# Redesigning a minibinder against a CheW-like domain

Our target was a CheW-like domain-containing protein from Lactobacillales.

Target sequence: MEQYVIFKSHSQLFAIRVMDVDRVIEARNFIHLPEVEEHILGVYEYQESMVPIIDIRKKLFREYSDHKEDAKVILCQWKGRLLGLFVEDIKGIYYLEETNYEQDLIRSSLKQSYIEKFLKLDDEVVMLLDLNYLFSSTDFDQVQD

Starting binder: MRLSPRARRYVRKLRNAGPVIHPNNPEKQIEAAAFLFEILAADEDDLSDEQKERLYREVMAEVTRQVRRDAQ

Co-folded model of the target and the binder:
């Protein structure tokens, strides 16, 4: 049984493993990049690293998040680097168990490949994000430092 | 140099973003471009991993060339 950070997006519950989360921060002052791509909102300089900030609702559902003053960014580890997930509605940290696959949730809106497995929170299903698939696991050649 | 239309679009986007992020550090601009490309390429659903890798090499060779040329 693992701990998960749970958030709500587009009326559905999602999870990220706590072991993959560096921290949750306020997303007030990141640098906006309006000409790059719709789901990349900008970048945040954190501990001398560039952290791309991704609108998770736009990535998953092609709809922008509401621009709330209390929005949060979940800083996640991915391949030894940090990515920021801009989220509207964090529910907390929970210990959850895996549950059976819910076919109708997949059919309704989401790429199945974005979801690693399903978890149960009381009477609700929570979808564990597959961070490796969301942001591609293809190793590209490193640019010279 | 002649780039594919898709590669040319990426080069434009990444070259526009780099100076905003790291205005006075060309090597950091190149690093940022590579990271941003990796995230953007995840959405190229009609490309195989092999095609994405070829696109990456094409794009990053040109981004690197332009950034270093302009820094001289």
């Amino acid at each position: 049984m693992e701990q998960y950070v749970i958030f709500k997006s587009h009326s559905q519950l999602f999870a990220i493993r706590v072991m993959d989360v560096d921290r949750v921060i306020e997303a007030r002052n990141f640098i906006h990049l309006p000409e790059v791509e719709e789901h990349i909102l900008g970048v945040y300089e954190y501990q001398e690293s560039m952290v791309p900030i991704i609108d998770i609702r736009k990535k998953l559902f092609r709809e922008y998040s509401d621009h709330k003053e209390d929005a949060k960014v979940i800083l996640c580890q991915w391949k030894g680097r940090l990515l920021g997930l801009f989220v509207e509605d964090i529910k907390g940290i929970y210990y959850l168990e895996e549950t059976n696959y819910e076919q109708d949730l997949i059919r309704s809106s989401l790429k199945q490949s974005y979801i690693e497995k399903f978890l149960k929170l009381d009477d609700e299903v929570v979808m564990l994000l597959d961070l490796n698939y969301l942001f591609s696991s293809t190793d590209f050649d490193q640019v010279q430092d | 140099m002649r780039l594919s239309p898709r590669a040319r679009r990426y080069v434009r986007k990444l070259r526009n973003a780099g100076p905003v992020i790291h205005p006075n550090n060309p090597e950091k601009q190149i690093e940022a471009a590579a990271f941003l490309f990796e995230i953007l390429a995840a959405d190229e659903d009609d490309l195989s991993d092999e095609q994405k890798e070829r696109l990456y090499r094409e794009v990053m060779a040109e981004v690197t060339r332009q950034v270093r040329r302009d820094a001289q």

The structures and binding effects I describe were all predicted by a model, so take them as informed guesses rather than measurements.

## Tyrosine 56 to asparagine

We began in the binder's third helix, where Tyr56 lay against the target's Phe140 and Asp141 and hydrogen-bonded to the Asp141 backbone. Computed binding hardly moved, so the starting design remained the running best. Asparagine kept only the Phe140 contact, suggesting that the hydrogen bond mattered little here.

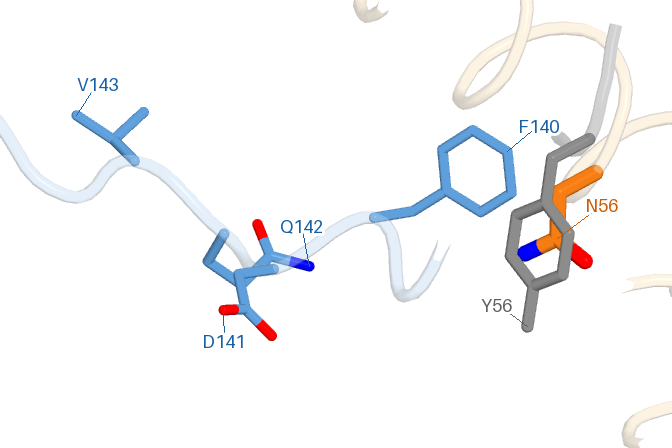
Binder tyrosine 56 (old, gray) to asparagine (new, orange), with target Phe140 and Asp141 in blue. Only one of the repeated predictions is pictured each time, with dashes for its possible hydrogen bonds; the text goes by what most predictions agree on, which may be fewer bonds.

## Alanine 32 to phenylalanine

In the binder's second helix, Ala32 just grazed the target's Met50. Computed binding went up, and this mutant became the running best. The ring reached target Leu33, Val43, Met50 and Pro52, probably covering a greasy patch that a methyl group could not fill.

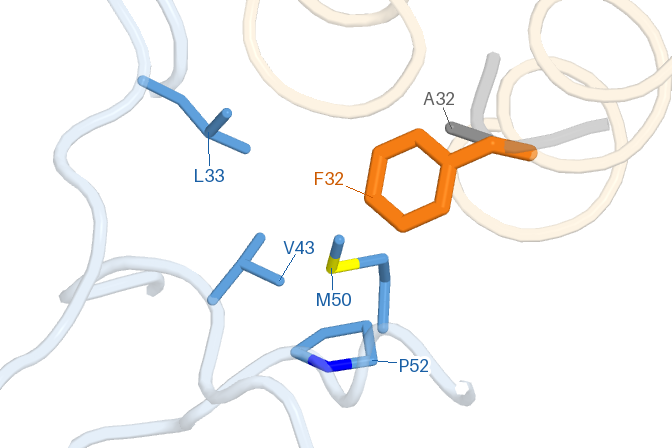
Alanine 32 to phenylalanine, among target Leu33, Val43, Met50 and Pro52.

## Asparagine 16 to isoleucine, isoleucine 39 to serine, lysine 52 to threonine

Binder Asn16 hydrogen-bonded to target Glu35, while binder Ile39 sat on target Pro52 and Leu83, and binder Lys52 on target Phe140. By the model, this mutant was far less likely to bind, and it found no reliable placement. I suspect the polar serine on a hydrophobic surface, though any of the three could have been responsible.

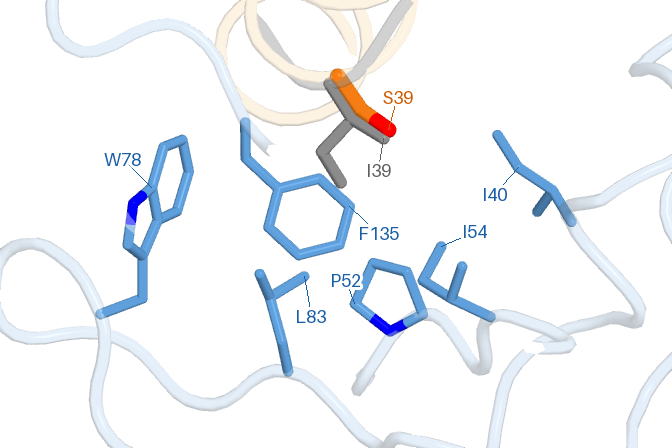
Isoleucine 39 to serine, overlaid on the earlier pose, near target Pro52, Ile54 and Leu83.

## Phenylalanine 32 to serine

Now back to binder Phe32, on the target's Leu33, Val43, Met50 and Pro52. Computed binding fell steeply, leaving no trustworthy pose. Even alanine had supported one, so serine presumably hurt by being polar as well as small.

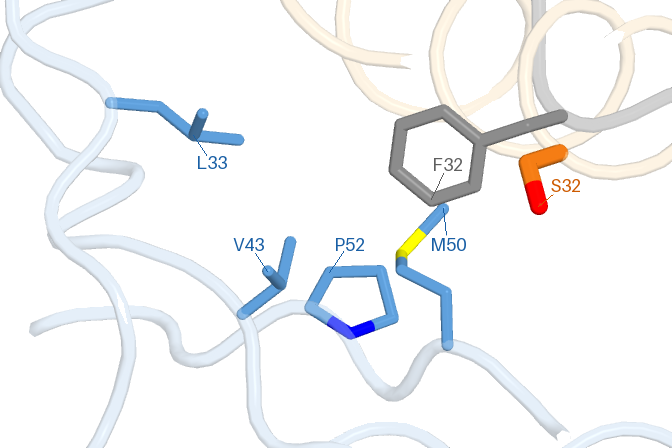
Phenylalanine 32 to serine, with target Leu33, Val43, Met50 and Pro52.

## Phenylalanine 32 to tyrosine, tyrosine 56 to phenylalanine

Here one hydroxyl was added and another removed, at the binder rings touching the target's Leu33 patch and Phe140, respectively. Computed binding went down. Tyr32 hydrogen-bonded to the target's Met50 backbone but lost Leu33 and Val43, while Phe56 kept its partner. Perhaps the new bond did not repay the lost packing, but neither change was tested alone.

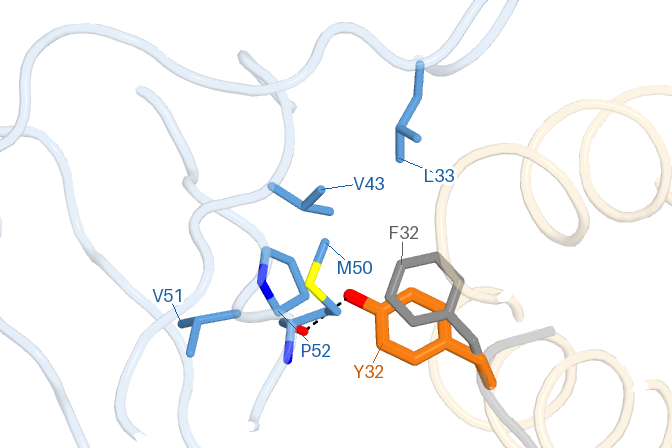
Phenylalanine 32 to tyrosine, beside target Met50 and Pro52.

## Alanine 17 to glutamine

Ala17, in the binder's first helix, rested on target Leu33. The model judged this mutant less likely to bind. Glutamine additionally reached target Val36, but binder Arg12 lost its salt bridge to target Glu35, and binder Val20 left target Leu33 and Pro34. The longer side chain may have nudged the helix away.

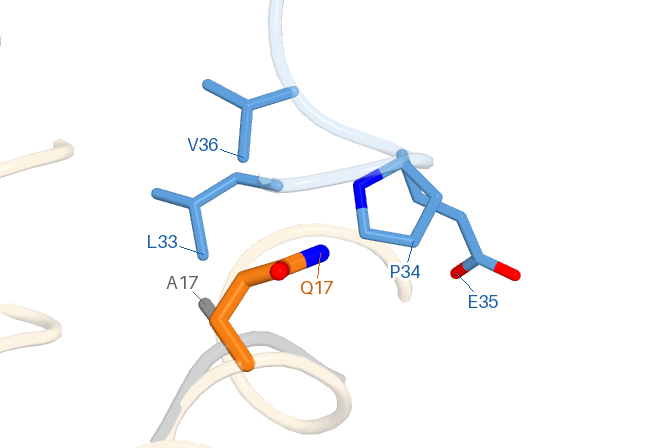
Alanine 17 to glutamine, near target Leu33 and Val36.

## Isoleucine 21 to tyrosine, phenylalanine 32 to tyrosine, phenylalanine 37 to isoleucine

Binder Ile21 touched target Ile31, Val43 and Met50, sharing the last two with binder Phe32, while binder Phe37 met target Phe140. Computed binding dropped sharply, and no convincing complex emerged. Two tyrosines may have crowded one patch, although losing the ring at 37 could also have mattered.

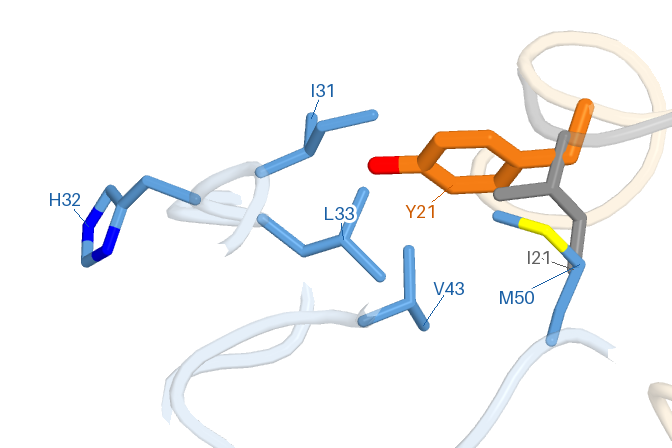
Isoleucine 21 to tyrosine, with target Ile31, Val43 and Met50.

## Phenylalanine 32 to valine, alanine 42 to tryptophan, tyrosine 56 to valine

The binder's Phe32 covered the target's Leu33 patch, its Ala42 met target Phe135 and Ser136, and its Tyr56 met target Phe140. Down went computed binding, a long way, with no dependable pose. Shrinking two rings while adding bulk at a close contact plausibly spoiled the fit.

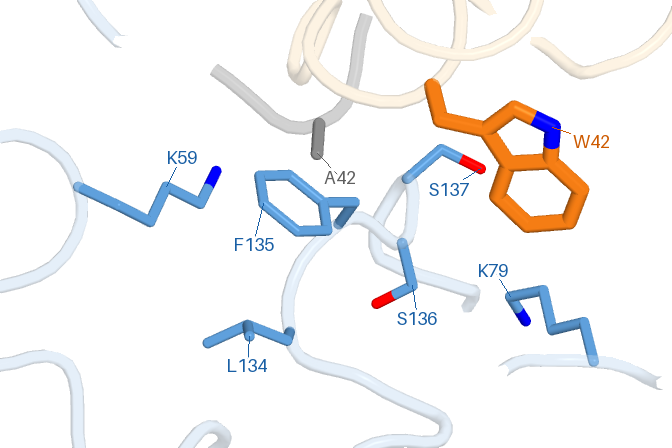
Alanine 42 to tryptophan, near target Phe135 and Ser136.

## Phenylalanine 32 to methionine, glutamate 38 to aspartate, lysine 52 to methionine

Alongside Phe32 on its patch, the binder's Glu38 and Lys52 both touched target Phe140. Glu38 also lay on target Trp78 and paired with Lys79. This mutant was much less likely to bind, by the model, and its pose shifted. The binder's Met32 retained only target Met50, and its Asp38 paired with target Arg81 instead. All three positions lost packing, which probably outweighed the new polar contacts.

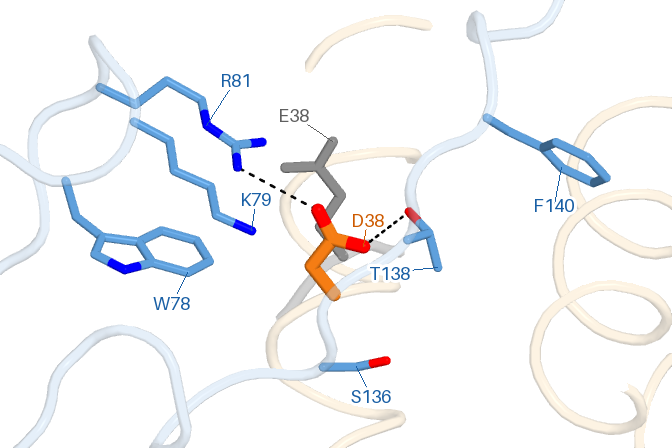
Glutamate 38 to aspartate, with target Trp78, Lys79 and Arg81.

## Tyrosine 56 to glutamine

In the running best, binder Tyr56 leaned on target Phe140. Computed binding declined. Glutamine kept that contact and hydrogen-bonded to the target's Thr138 backbone, but binder Val20 and Phe37 lost their packing. Asparagine had been tolerated in the starting design, so losing the ring was probably not the whole explanation.

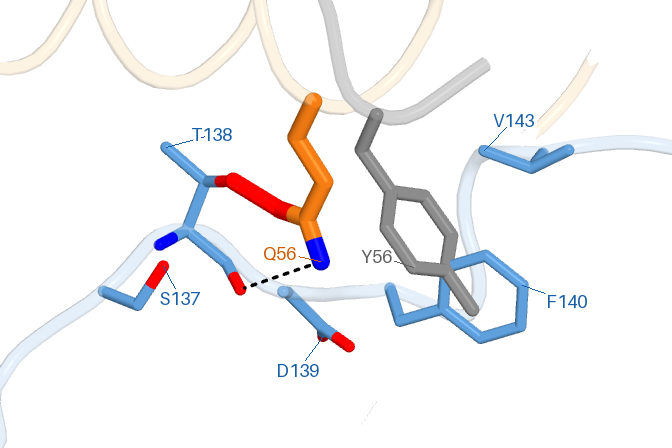
Tyrosine 56 to glutamine, beside target Thr138 and Phe140.

## Leucine 40 to lysine, aspartate 45 to lysine

Binder Leu40 nestled against target Ile40, and Asp45, in a binder loop, formed a salt bridge with target Lys111. The model made binding far less likely and could not place the mutant with confidence. One lysine presumably faced a like charge and the other a hydrophobic partner; either could have been costly.

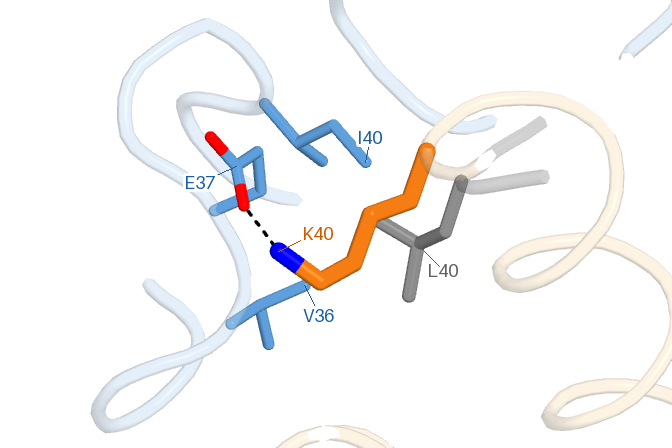
Leucine 40 to lysine, near target Val36, Glu37 and Ile40.

## Lysine 13 to aspartate, isoleucine 21 to leucine, alanine 41 to lysine

Binder Lys13 brushed target Glu35, Val36 and Glu37, and binder Ile21 sat on target Ile31, Val43 and Met50. Binder Ala41 had no consistent partner. Computed binding plunged, and the pose became uncertain. An aspartate beside two glutamates might have been repelled, but that change was not isolated.

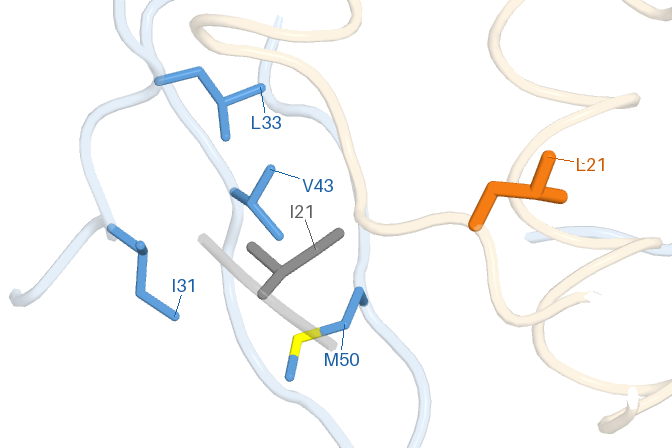
Isoleucine 21 to leucine, overlaid on the earlier pose, with target Ile31, Val43 and Met50.

## Alanine 42 to tyrosine, aspartate 43 to threonine

Binder Ala42 adjoined target Phe135 and Ser136, while its neighbor Asp43 hydrogen-bonded to target His39 and formed a salt bridge with Lys59. Computed binding went down heavily. Tyrosine lay against target Lys59 and Phe135, but threonine only skimmed His39. The lost polar contacts, the added bulk, or both probably did the damage.

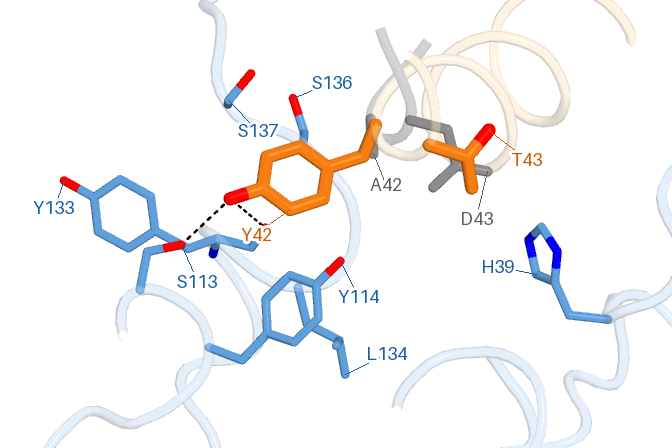
Alanine 42 to tyrosine and aspartate 43 to threonine, near target His39, Leu134 and Ser136.

## Isoleucine 21 to valine, alanine 42 to serine

Again, binder Ile21 touched target Ile31, Val43 and Met50, and binder Ala42 touched target Phe135 and Ser136. This mutant was more likely to bind, by the model, and took over as the running best. Valine kept Val43 and Met50, while serine stayed on Phe135 and hydrogen-bonded to target Lys59. That bond may have helped, though the two changes shared the credit.

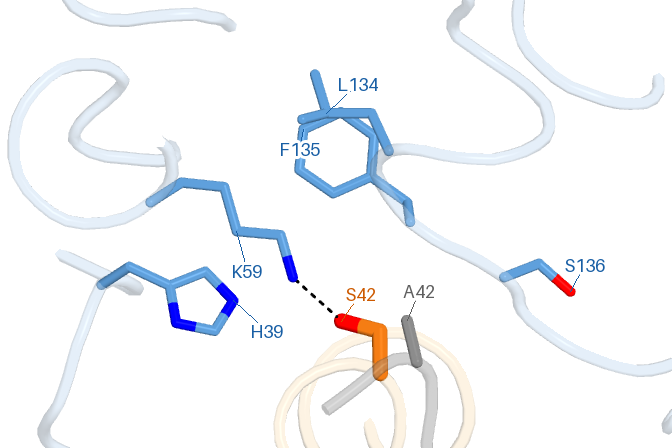
Alanine 42 to serine, with target Lys59 and Phe135.

## Valine 20 to glutamate, phenylalanine 35 to tryptophan, aspartate 43 to glycine

Binder Val20 covered target Leu33, binder Phe35 sat among target Pro52, Trp78, Arg81 and Leu83, and binder Asp43 held target His39 and Lys59. Computed binding suffered a large fall. Glutamate scarcely touched the target, tryptophan lost Leu83, and glycine gave up both polar contacts, so the cost may have been spread across all three.

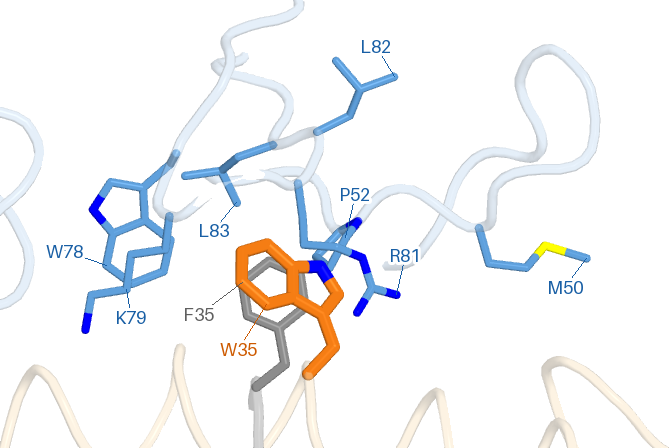
Phenylalanine 35 to tryptophan, among target Pro52, Trp78, Arg81 and Leu83.

## Lysine 13 to alanine, leucine 14 to isoleucine, glutamate 53 to isoleucine

On the binder, Lys13 made only glancing contact and Leu14 had no regular partner, while Glu53 hydrogen-bonded to target Thr138 and touched Val143. Computed binding rose, giving us a new running best. Ile53 settled against target Thr138, Phe140 and Val143, and the other two stayed largely uninvolved. Hydrophobic packing was the likeliest gain, although untested alone.

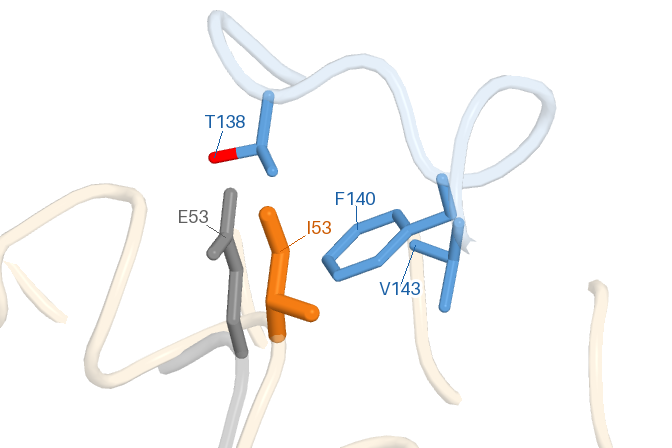
Glutamate 53 to isoleucine, with target Thr138, Phe140 and Val143.

## Alanine 17 to proline, valine 20 to glutamate, phenylalanine 35 to tryptophan

Binder Ala17 and Val20 both touched target Leu33, and binder Phe35 occupied the site around target Trp78. By the model, binding became far less likely. Proline kept Leu33 but may have strained the helix, glutamate lost Leu33, and tryptophan lost Trp78. The last two changes had now failed together twice, even with binder Asp43 intact this time.

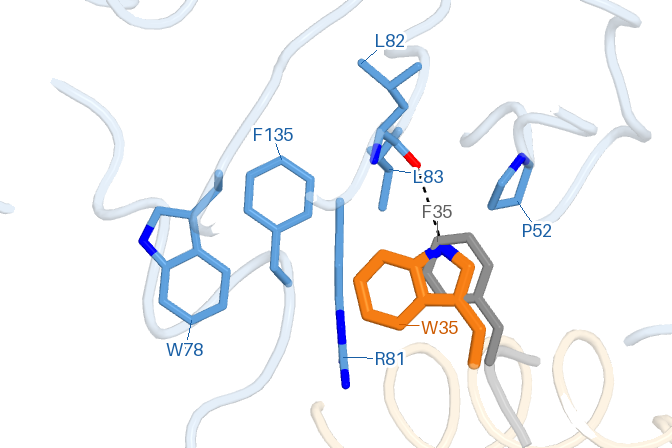
Phenylalanine 35 to tryptophan, near target Pro52, Trp78 and Leu83.

## What this target wanted

The best design carried phenylalanine 32, valine 21, serine 42, alanine 13, isoleucine 14 and isoleucine 53. By the model, it was far more likely to bind than the start, with a confidently predicted interface.

Final binder: MRLSPRARRYVRAIRNAGPVVHPNNPEKQIEFAAFLFEILASDEDDLSDEQKIRLYREVMAEVTRQVRRDAQ

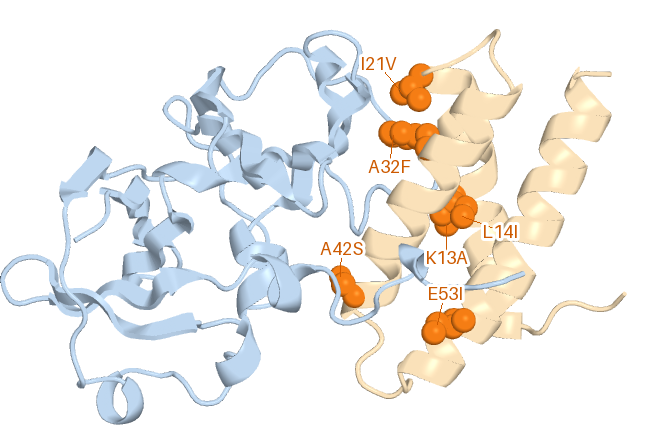
The final complex, with the target pale blue, the binder pale orange and changed side chains as orange spheres.

So what did the predictions favor? The clearest answer was phenylalanine at binder position 32, over target Leu33, Met50 and Pro52, flanked by compact nonpolar residues at 17, 20 and 21. Binder Phe35, Leu36 and Ile39 continued that hydrophobic face, while Phe37, Ile53 and Tyr56 gathered around target Phe140.

Around this core, the favored design had a small hydrogen-bonding residue at 42, acids at 38, 43 and 45 facing target lysines, and Arg12 paired with target Glu35.

The predictions argued against serine at 32 and glutamine at 17 or 56. More tentatively, because these came in combinations, they disfavored bulk at 42, tryptophan at 35, polar residues at 20, 39 or 40, and losing the acids at 43 and 45. Above all, a new hydrogen bond seldom seemed to repay lost packing.